Mutations in an antibody Fv directed at coproheme decarboxylase

The starting design was an antibody Fv that sat against a mostly helical surface of coproheme decarboxylase from Actinomycetota, chiefly through its heavy-chain loops. All structures and outcomes here were computed, and none was measured.

Target sequence: MTIRGTYDLSGLRADADLMIWWHAETADQLQQAYSLFRRTKLGRALEPVWSNMALHRPAEFNRSHIPSLLADETPRAYVSVYPFVRSYDWYLLPDEDRRRMLADHGKMARGYPDVRANTVASFSLGDYEWILAFEADELHRIVDLMRHLRASEARIHVREEIPFFTGRRKDIAELIAGLA

Starting design: VH: QVQLPESGPRLVKPSETLSLTCSVSGESSNWLFSVFTWIRQHPGKGLEWIGNIDVIRDTDYSPSLKTRLTISIDTSKNQFYLRLNSATAADTAVYYCARPPDFNEEPIEYLYQLAVWGQGTTVTVSS VL: DIVMTQSPLSLPVTPGEPASISCRSSQSLLDSDGNNYLDWYLQKPGQSPQLLIYLASNRASGVPDRFSGSGSGTYFTLKISRVEAEDVGVYYCMQSIQLPLTFGQGTKVEIK

Modelled complex:
Amino acid sequence: MTIRGTYDLSGLRADADLMIWWHAETADQLQQAYSLFRRTKLGRALEPVWSNMALHRPAEFNRSHIPSLLADETPRAYVSVYPFVRSYDWYLLPDEDRRRMLADHGKMARGYPDVRANTVASFSLGDYEWILAFEADELHRIVDLMRHLRASEARIHVREEIPFFTGRRKDIAELIAGLA
Amino acid sequence: QVQLPESGPRLVKPSETLSLTCSVSGESSNWLFSVFTWIRQHPGKGLEWIGNIDVIRDTDYSPSLKTRLTISIDTSKNQFYLRLNSATAADTAVYYCARPPDFNEEPIEYLYQLAVWGQGTTVTVSS
Amino acid sequence: DIVMTQSPLSLPVTPGEPASISCRSSQSLLDSDGNNYLDWYLQKPGQSPQLLIYLASNRASGVPDRFSGSGSGTYFTLKISRVEAEDVGVYYCMQSIQLPLTFGQGTKVEIK
Repeated sequence: MTIRGTYDLSGLRADADLMIWWHAETADQLQQAYSLFRRTKLGRALEPVWSNMALHRPAEFNRSHIPSLLADETPRAYVSVYPFVRSYDWYLLPDEDRRRMLADHGKMARGYPDVRANTVASFSLGDYEWILAFEADELHRIVDLMRHLRASEARIHVREEIPFFTGRRKDIAELIAGLA
Repeated sequence: QVQLPESGPRLVKPSETLSLTCSVSGESSNWLFSVFTWIRQHPGKGLEWIGNIDVIRDTDYSPSLKTRLTISIDTSKNQFYLRLNSATAADTAVYYCARPPDFNEEPIEYLYQLAVWGQGTTVTVSS
Repeated sequence: DIVMTQSPLSLPVTPGEPASISCRSSQSLLDSDGNNYLDWYLQKPGQSPQLLIYLASNRASGVPDRFSGSGSGTYFTLKISRVEAEDVGVYYCMQSIQLPLTFGQGTKVEIK
């Protein structure tokens, strides 16, 4: 079981102050951790705003791809977490069209190697198909990447892409000391 | 692998303040589920719970010690502290710190799972 | 406060034989979640206490399977199926259902 980070959301989003990102080998471990957290004094003082579970599954067109969270990569100073759902026709498109659009999308992201991506599957686990987390040491790099990718053809095949939870990674004790 | 060394003066004069430090190994980000506990053992006697503290600095104190007792935490130093004012000979004991398992290494099944103990430090209160 | 009472307070044992220690609480340790908040600790000579059994019947990591816990409500038992020389020390039960946390008086197990 790993806590990848605790994040300060204060002032970046009106309805949330703290975000926690953890991962484990099994879904049972994640559920147990959530239940235990809710019993802590801290967890009892918090109101849940948004909570989602997702799984790492081999990518359709890049089966060896490992998200940053599983690649032994150091967590970055900032994270932006959001869900996304493809257009209704996306999975009915010919494989070569989907492969081409994803390849073009990936090519457009090559100028942003300092922005680490985590795309994990959430089909049937909640209300979304995918959960995405971008990590970077400079917040503007995430903003610049997202603006750049708006010109990607794959972008027309997204029908849900909110809410966004963006925060700064902090030690939990420092984060708690900063809350009123 | 998780270590909890206690430190502090081993001899305290009556009416003085007993002060102890417990050092916690590992990253403070792993403290979300941790309740840090002080326990003491009088010479030739059993174990007595003193109090505990968590990451939000919320404390619980033994009713018999509450008026003299302060437990605090300094997360930048990975340390938590015991401070017992107006010491008497009755406070002579071995003092232990204890905690649940490190969340990254073993499951924590409940908050007072005292799986990790310090080596203990003997404090003598005498003139 | 919940009073914890252990029996016996002294238990001389012969290696290879079974041993049993009881613990009785002044109030039920069974919570609404179905767990009994009763733990067992062993303090070997010159050492800090170590957790043996948690939530009445679960062995802690690294504890041999000759140790077992049972009981519910107000009466609990720790059993050692075949005592070994390294099992000597003082055994304590502790309740964690409410504050203050309270321990039994201890049972000293020693080779006779």

With each chain numbered sequentially, heavy Leu32 and Phe33 of CDR-H1 covered a hydrophobic patch comprising target Ile3, Ile20, Trp22, Ala33, Leu36, Phe37 and Ile172. Heavy Val55 and Ile56 of CDR-H2 and heavy Phe103, Ile108 and Leu111 of CDR-H3 extended this packing. Salt bridges joined heavy Asp58 and Asp60 to target Lys41, and light Asp33 to target Arg39. This design was the first baseline, the running best from which each candidate was made and against which it was judged.

1. Alanine in place of heavy Asp54 was predicted to impair binding severely. The aspartate had rested against target Lys41, and the candidate could not be placed reliably on the target. Losing a negative charge beside the lysine may have weakened the CDR-H2 anchorage.

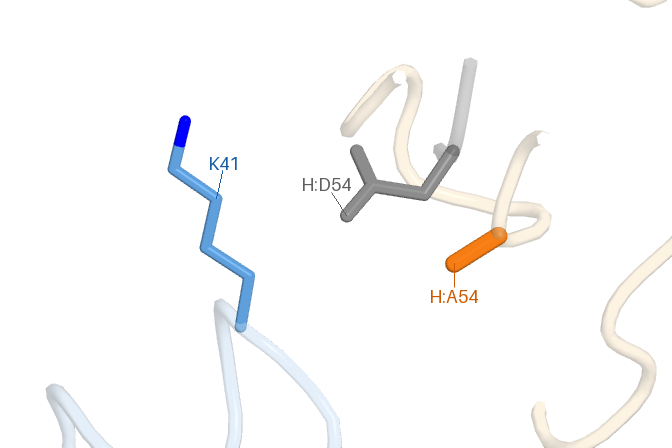
Alanine in place of heavy Asp54 near target Lys41, with the old side chain gray, the new one orange and the target blue. Dashes in these pictures mark polar contacts in a single prediction; the text follows the consensus of the predictions, so the two can differ.

2. With asparagine in place of heavy Ser28 and serine in place of heavy Asp54, the Fv was a poorer predicted binder. Ser28 had only grazed target Asp171 and Ile172, so the lost carboxylate near target Lys41 seemed the likelier cause, although no dependable pose emerged to support this.

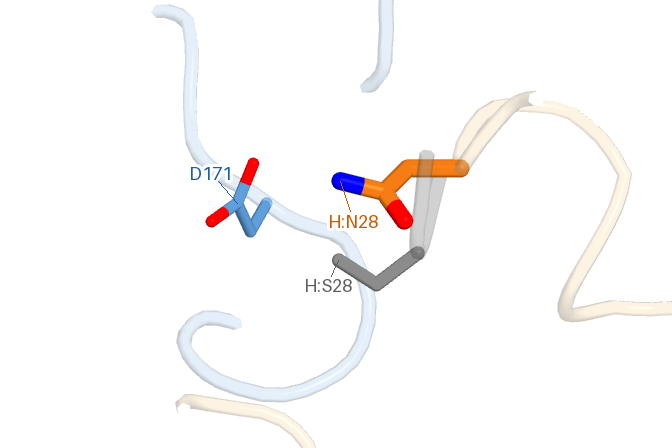
Asparagine in place of heavy Ser28, overlaid on the earlier design's pose, near target Asp171.

3. Isoleucine in place of heavy Leu111, with methionine in place of light Tyr37, was expected to reduce affinity. The leucine had packed against target Leu36 and Thr40, and the tyrosine had brushed target Arg39. Altered branching or the missing ring could have spoiled the fit, but the new arrangement was uncertain.

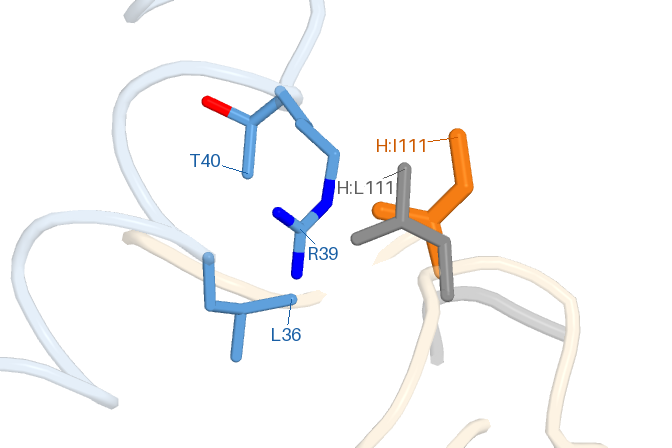
Isoleucine in place of heavy Leu111, with target Leu36, Arg39 and Thr40.

4. Proline in place of heavy Ile108 and serine in place of heavy Tyr110 were together predicted to improve binding. As before, position 108 lay against target Leu36 and position 110 scarcely reached it, but neighboring heavy Pro107 gained contact with target Met1. The pair may have reshaped or stiffened CDR-H3. Both mutations entered the baseline.

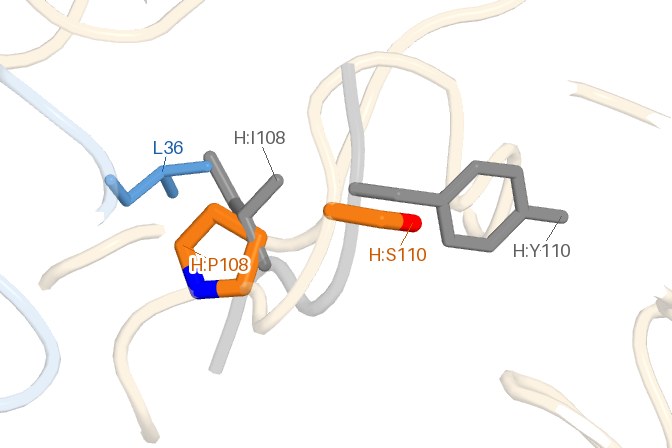
Proline and serine in place of heavy Ile108 and Tyr110, with target Leu36.

5. Leucine in place of heavy Asn30 made the Fv less likely to bind, by the model. The asparagine had lightly touched target Ile3, whereas the leucine found no consistent partner. A nonpolar side chain left unburied would offer little in exchange for the amide. The baseline was unchanged.

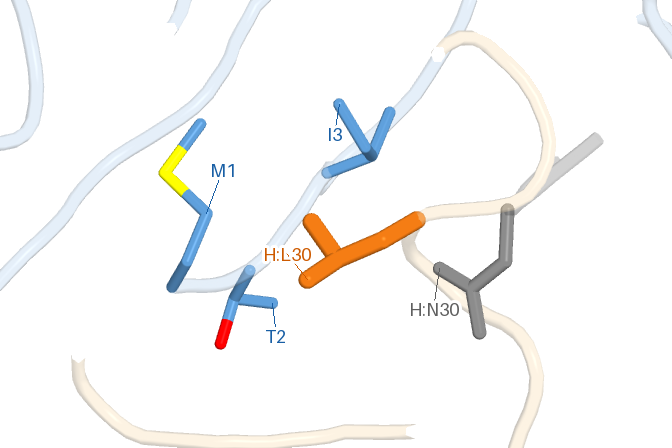
Leucine in place of heavy Asn30, with target Met1, Thr2 and Ile3.

6. Tryptophan in place of heavy Pro107, with leucine in place of light Asp33, was predicted to diminish binding. The proline had contacted target Met1, and the aspartate had paired with target Arg39. No reliable pose resulted. Leucine cannot form that salt bridge, and the bulky indole may also have crowded the loop.

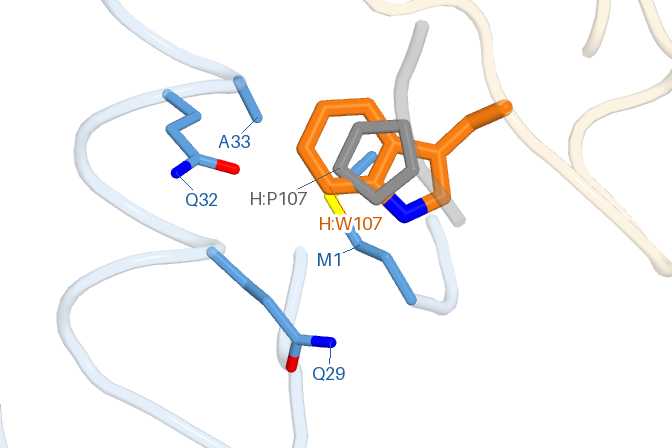
Tryptophan in place of heavy Pro107, with target Met1, Gln29, Gln32 and Ala33.

7. Proline in place of heavy Leu111, with phenylalanine in place of light Leu101, was expected to enhance affinity. The proline retained contacts with target Leu36, Arg39 and Thr40, while light position 101 had no stable target contact in either form. Elsewhere, heavy Phe33, Ile56 and Phe103 gained target Met1, Ile172 and Gln29, respectively. Heavy Val55 and Thr75 lost target Ala173, and heavy Ile56 lost target Lys41. This suggested that the Fv had resettled, though neither mutation could be credited alone. Both were carried forward.

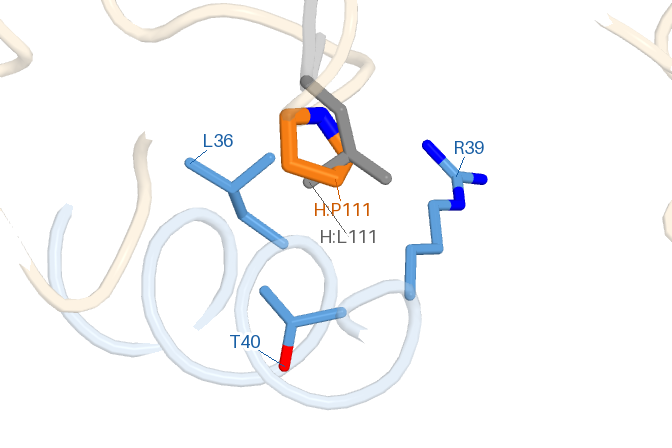
Proline in place of heavy Leu111, with target Leu36, Arg39 and Thr40.

8. Aspartate in place of heavy Asn104 and asparagine in place of heavy Ser110 gave a much poorer predicted binder. Asn104 had hydrogen-bonded to the backbone of target Met1, while Ser110 had only skimmed target Leu36. Aspartate lacks the amide's hydrogen-bond donor, a plausible cause, although the candidate's position was unresolved.

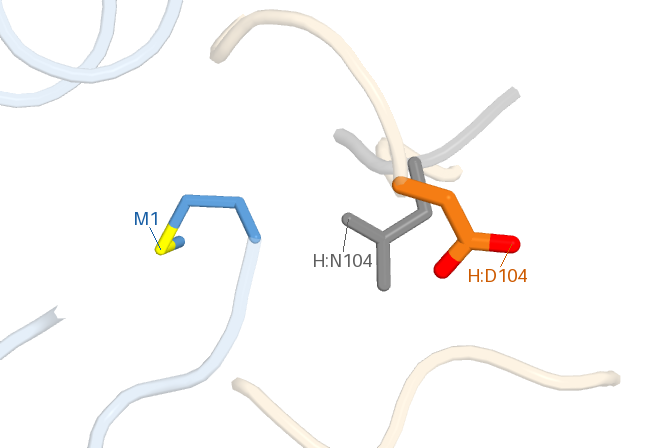
Aspartate in place of heavy Asn104, overlaid on the earlier design's pose, near target Met1.

9. Threonine in place of heavy Phe103, with asparagine in place of heavy Pro107, was predicted to impair binding greatly. The phenylalanine had spanned target Met1, Gln29, Gln32, Ala33 and Leu36; threonine kept only Met1, adding a hydrogen bond between backbones. Position 107 exchanged packing against target Gln32 for a hydrogen bond to the target Gln29 backbone, and heavy Ile56 lost target Ile172. The polar contacts apparently could not replace the lost packing.

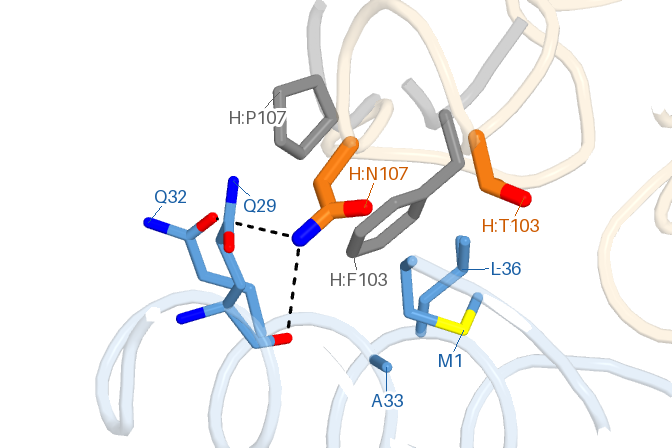
Threonine and asparagine in place of heavy Phe103 and Pro107, with target Met1, Gln29, Gln32, Ala33 and Leu36.

10. With valine in place of heavy Pro107 and leucine in place of heavy Pro108, the Fv was far less likely to bind, by the model. The prolines had rested on target Gln32 and Leu36, respectively, and the candidate had no well-defined placement. Since both replacements were nonpolar, backbone restraint may have mattered more than hydrophobicity.

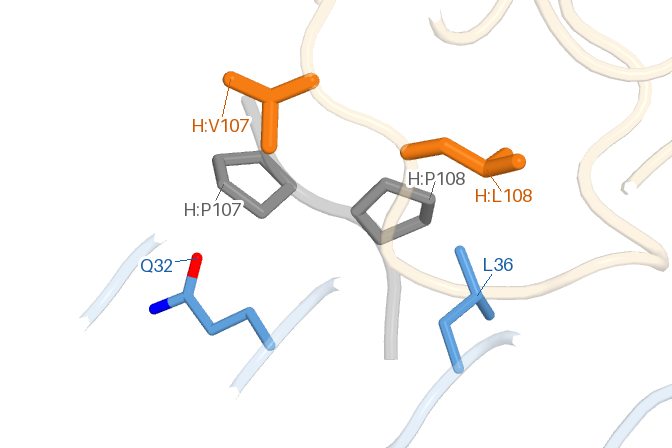
Valine and leucine in place of heavy Pro107 and Pro108, with target Gln32 and Leu36.

11. Glutamine in place of heavy Pro107 was expected to reduce affinity sharply. Contact with target Gln32 persisted, although heavy Ile56 again lost target Ile172. These modest changes hardly explained so large an effect, which suggested a role for the proline in shaping the loop.

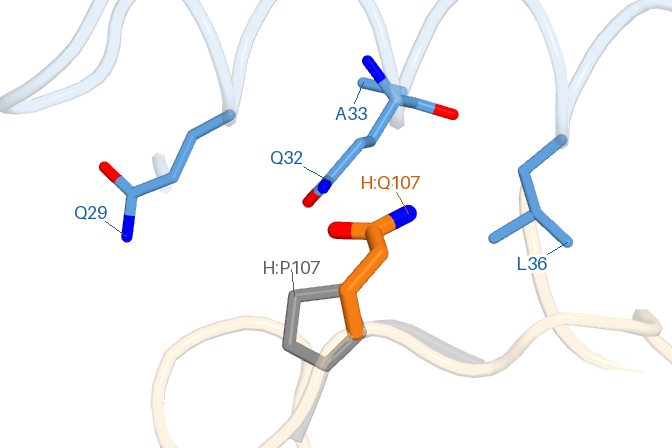
Glutamine in place of heavy Pro107, with target Gln29, Gln32, Ala33 and Leu36.

12. Aspartate in place of heavy Ser29, with glycine in place of heavy Asp54, left predicted binding essentially unchanged, and the baseline stood. Position 29 extended its faint contact from target Ile3 to Met1 and Thr2, while glycine gave up a slight touch on target Lys41. Heavy Asp58 lost its salt bridge, and heavy Pro111 lost target Leu36. Asp54 was by now marginal to the interface, which perhaps made it more dispensable than in candidates 1 and 2, though Asp29 may have compensated.

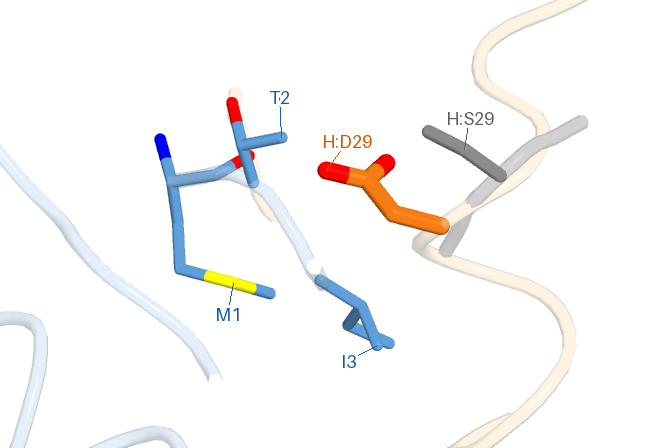
Aspartate in place of heavy Ser29, with target Met1, Thr2 and Ile3.

13. Leucine in place of heavy Asn30, tried on the current baseline, was predicted to boost binding. The asparagine had grazed target Met1 and Ile3, and the leucine packed against both. Heavy Ile56 gained target Ala173, and light Asp31 formed a salt bridge with target Arg44, while heavy Leu32 and Pro111 lost target Ile20 and Leu36, respectively. The contrast with candidate 5 suggested that the mutations of candidate 7 had brought nonpolar partners within reach. The leucine was retained.

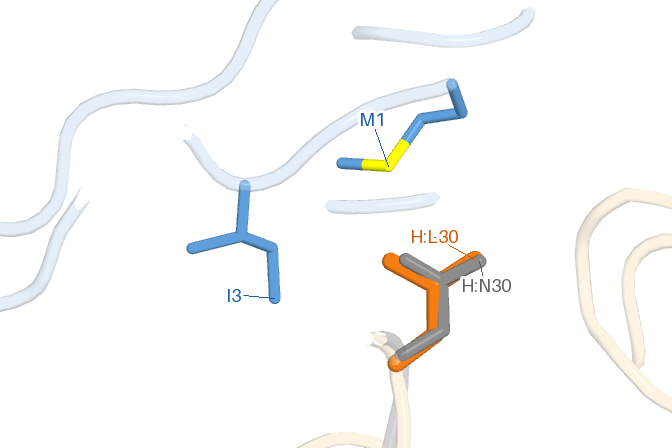
Leucine in place of heavy Asn30, with target Met1 and Ile3.

14. Leucine in place of heavy Pro111, with phenylalanine in place of light Asp31, was predicted to diminish binding greatly. The proline had lain against target Arg39 and Thr40, and the aspartate had paired with target Arg44. No trustworthy pose was obtained. A looser loop, the lost charge or both could have been responsible.

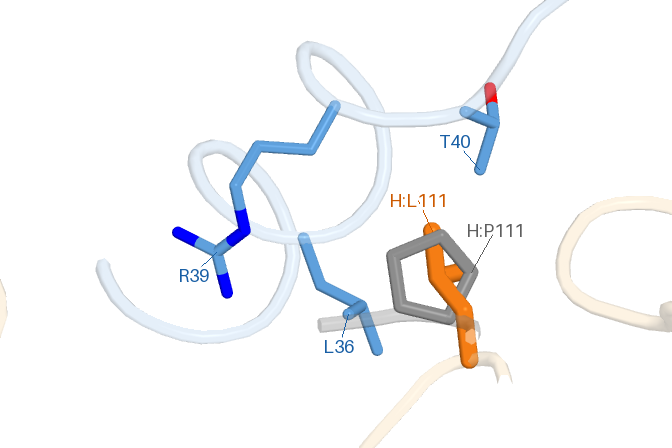
Leucine in place of heavy Pro111, with target Leu36, Arg39 and Thr40.

Candidate 13 was the best design overall, a far better predicted binder than the start, with a confidently modelled interface. It carried heavy Leu30, Pro108, Ser110 and Pro111, and light Phe101.

Final design: VH: QVQLPESGPRLVKPSETLSLTCSVSGESSLWLFSVFTWIRQHPGKGLEWIGNIDVIRDTDYSPSLKTRLTISIDTSKNQFYLRLNSATAADTAVYYCARPPDFNEEPPESPYQLAVWGQGTTVTVSS VL: DIVMTQSPLSLPVTPGEPASISCRSSQSLLDSDGNNYLDWYLQKPGQSPQLLIYLASNRASGVPDRFSGSGSGTYFTLKISRVEAEDVGVYYCMQSIQLPFTFGQGTKVEIK

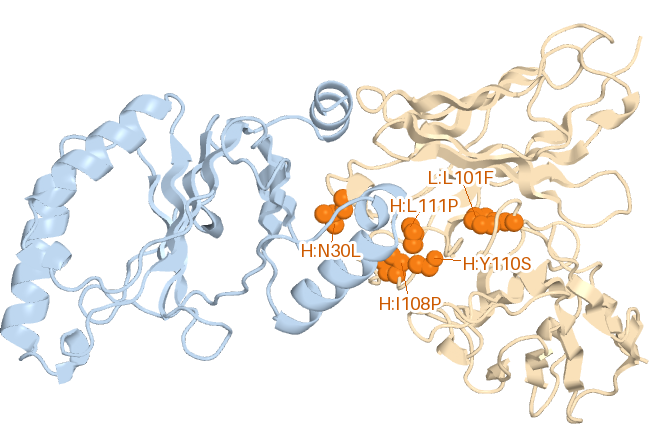
The final complex, with the target pale blue, the Fv pale orange and side chains differing from the start as orange spheres.

The predictions favored a nonpolar center: heavy Leu30, Leu32 and Phe33 over target Met1, Ile3, Trp22 and Phe37, heavy Val55 and Ile56 around target Ile172, and aromatic heavy Phe103 along the helix from target Gln29 to Leu36. They also favored a proline-rich CDR-H3, most clearly at heavy position 107, and probably an amide at heavy position 104. At the rim, the preferred design set heavy Asp58 and Asp60 against target Lys41, light Asp33 against target Arg39, and light Asp31 against target Arg44. Candidates that replaced the prolines, heavy Phe103, heavy Asn104 or those light-chain aspartates were disfavored, although most carried a second mutation. Preferences at heavy position 30, and possibly 54, depended on the rest of the Fv.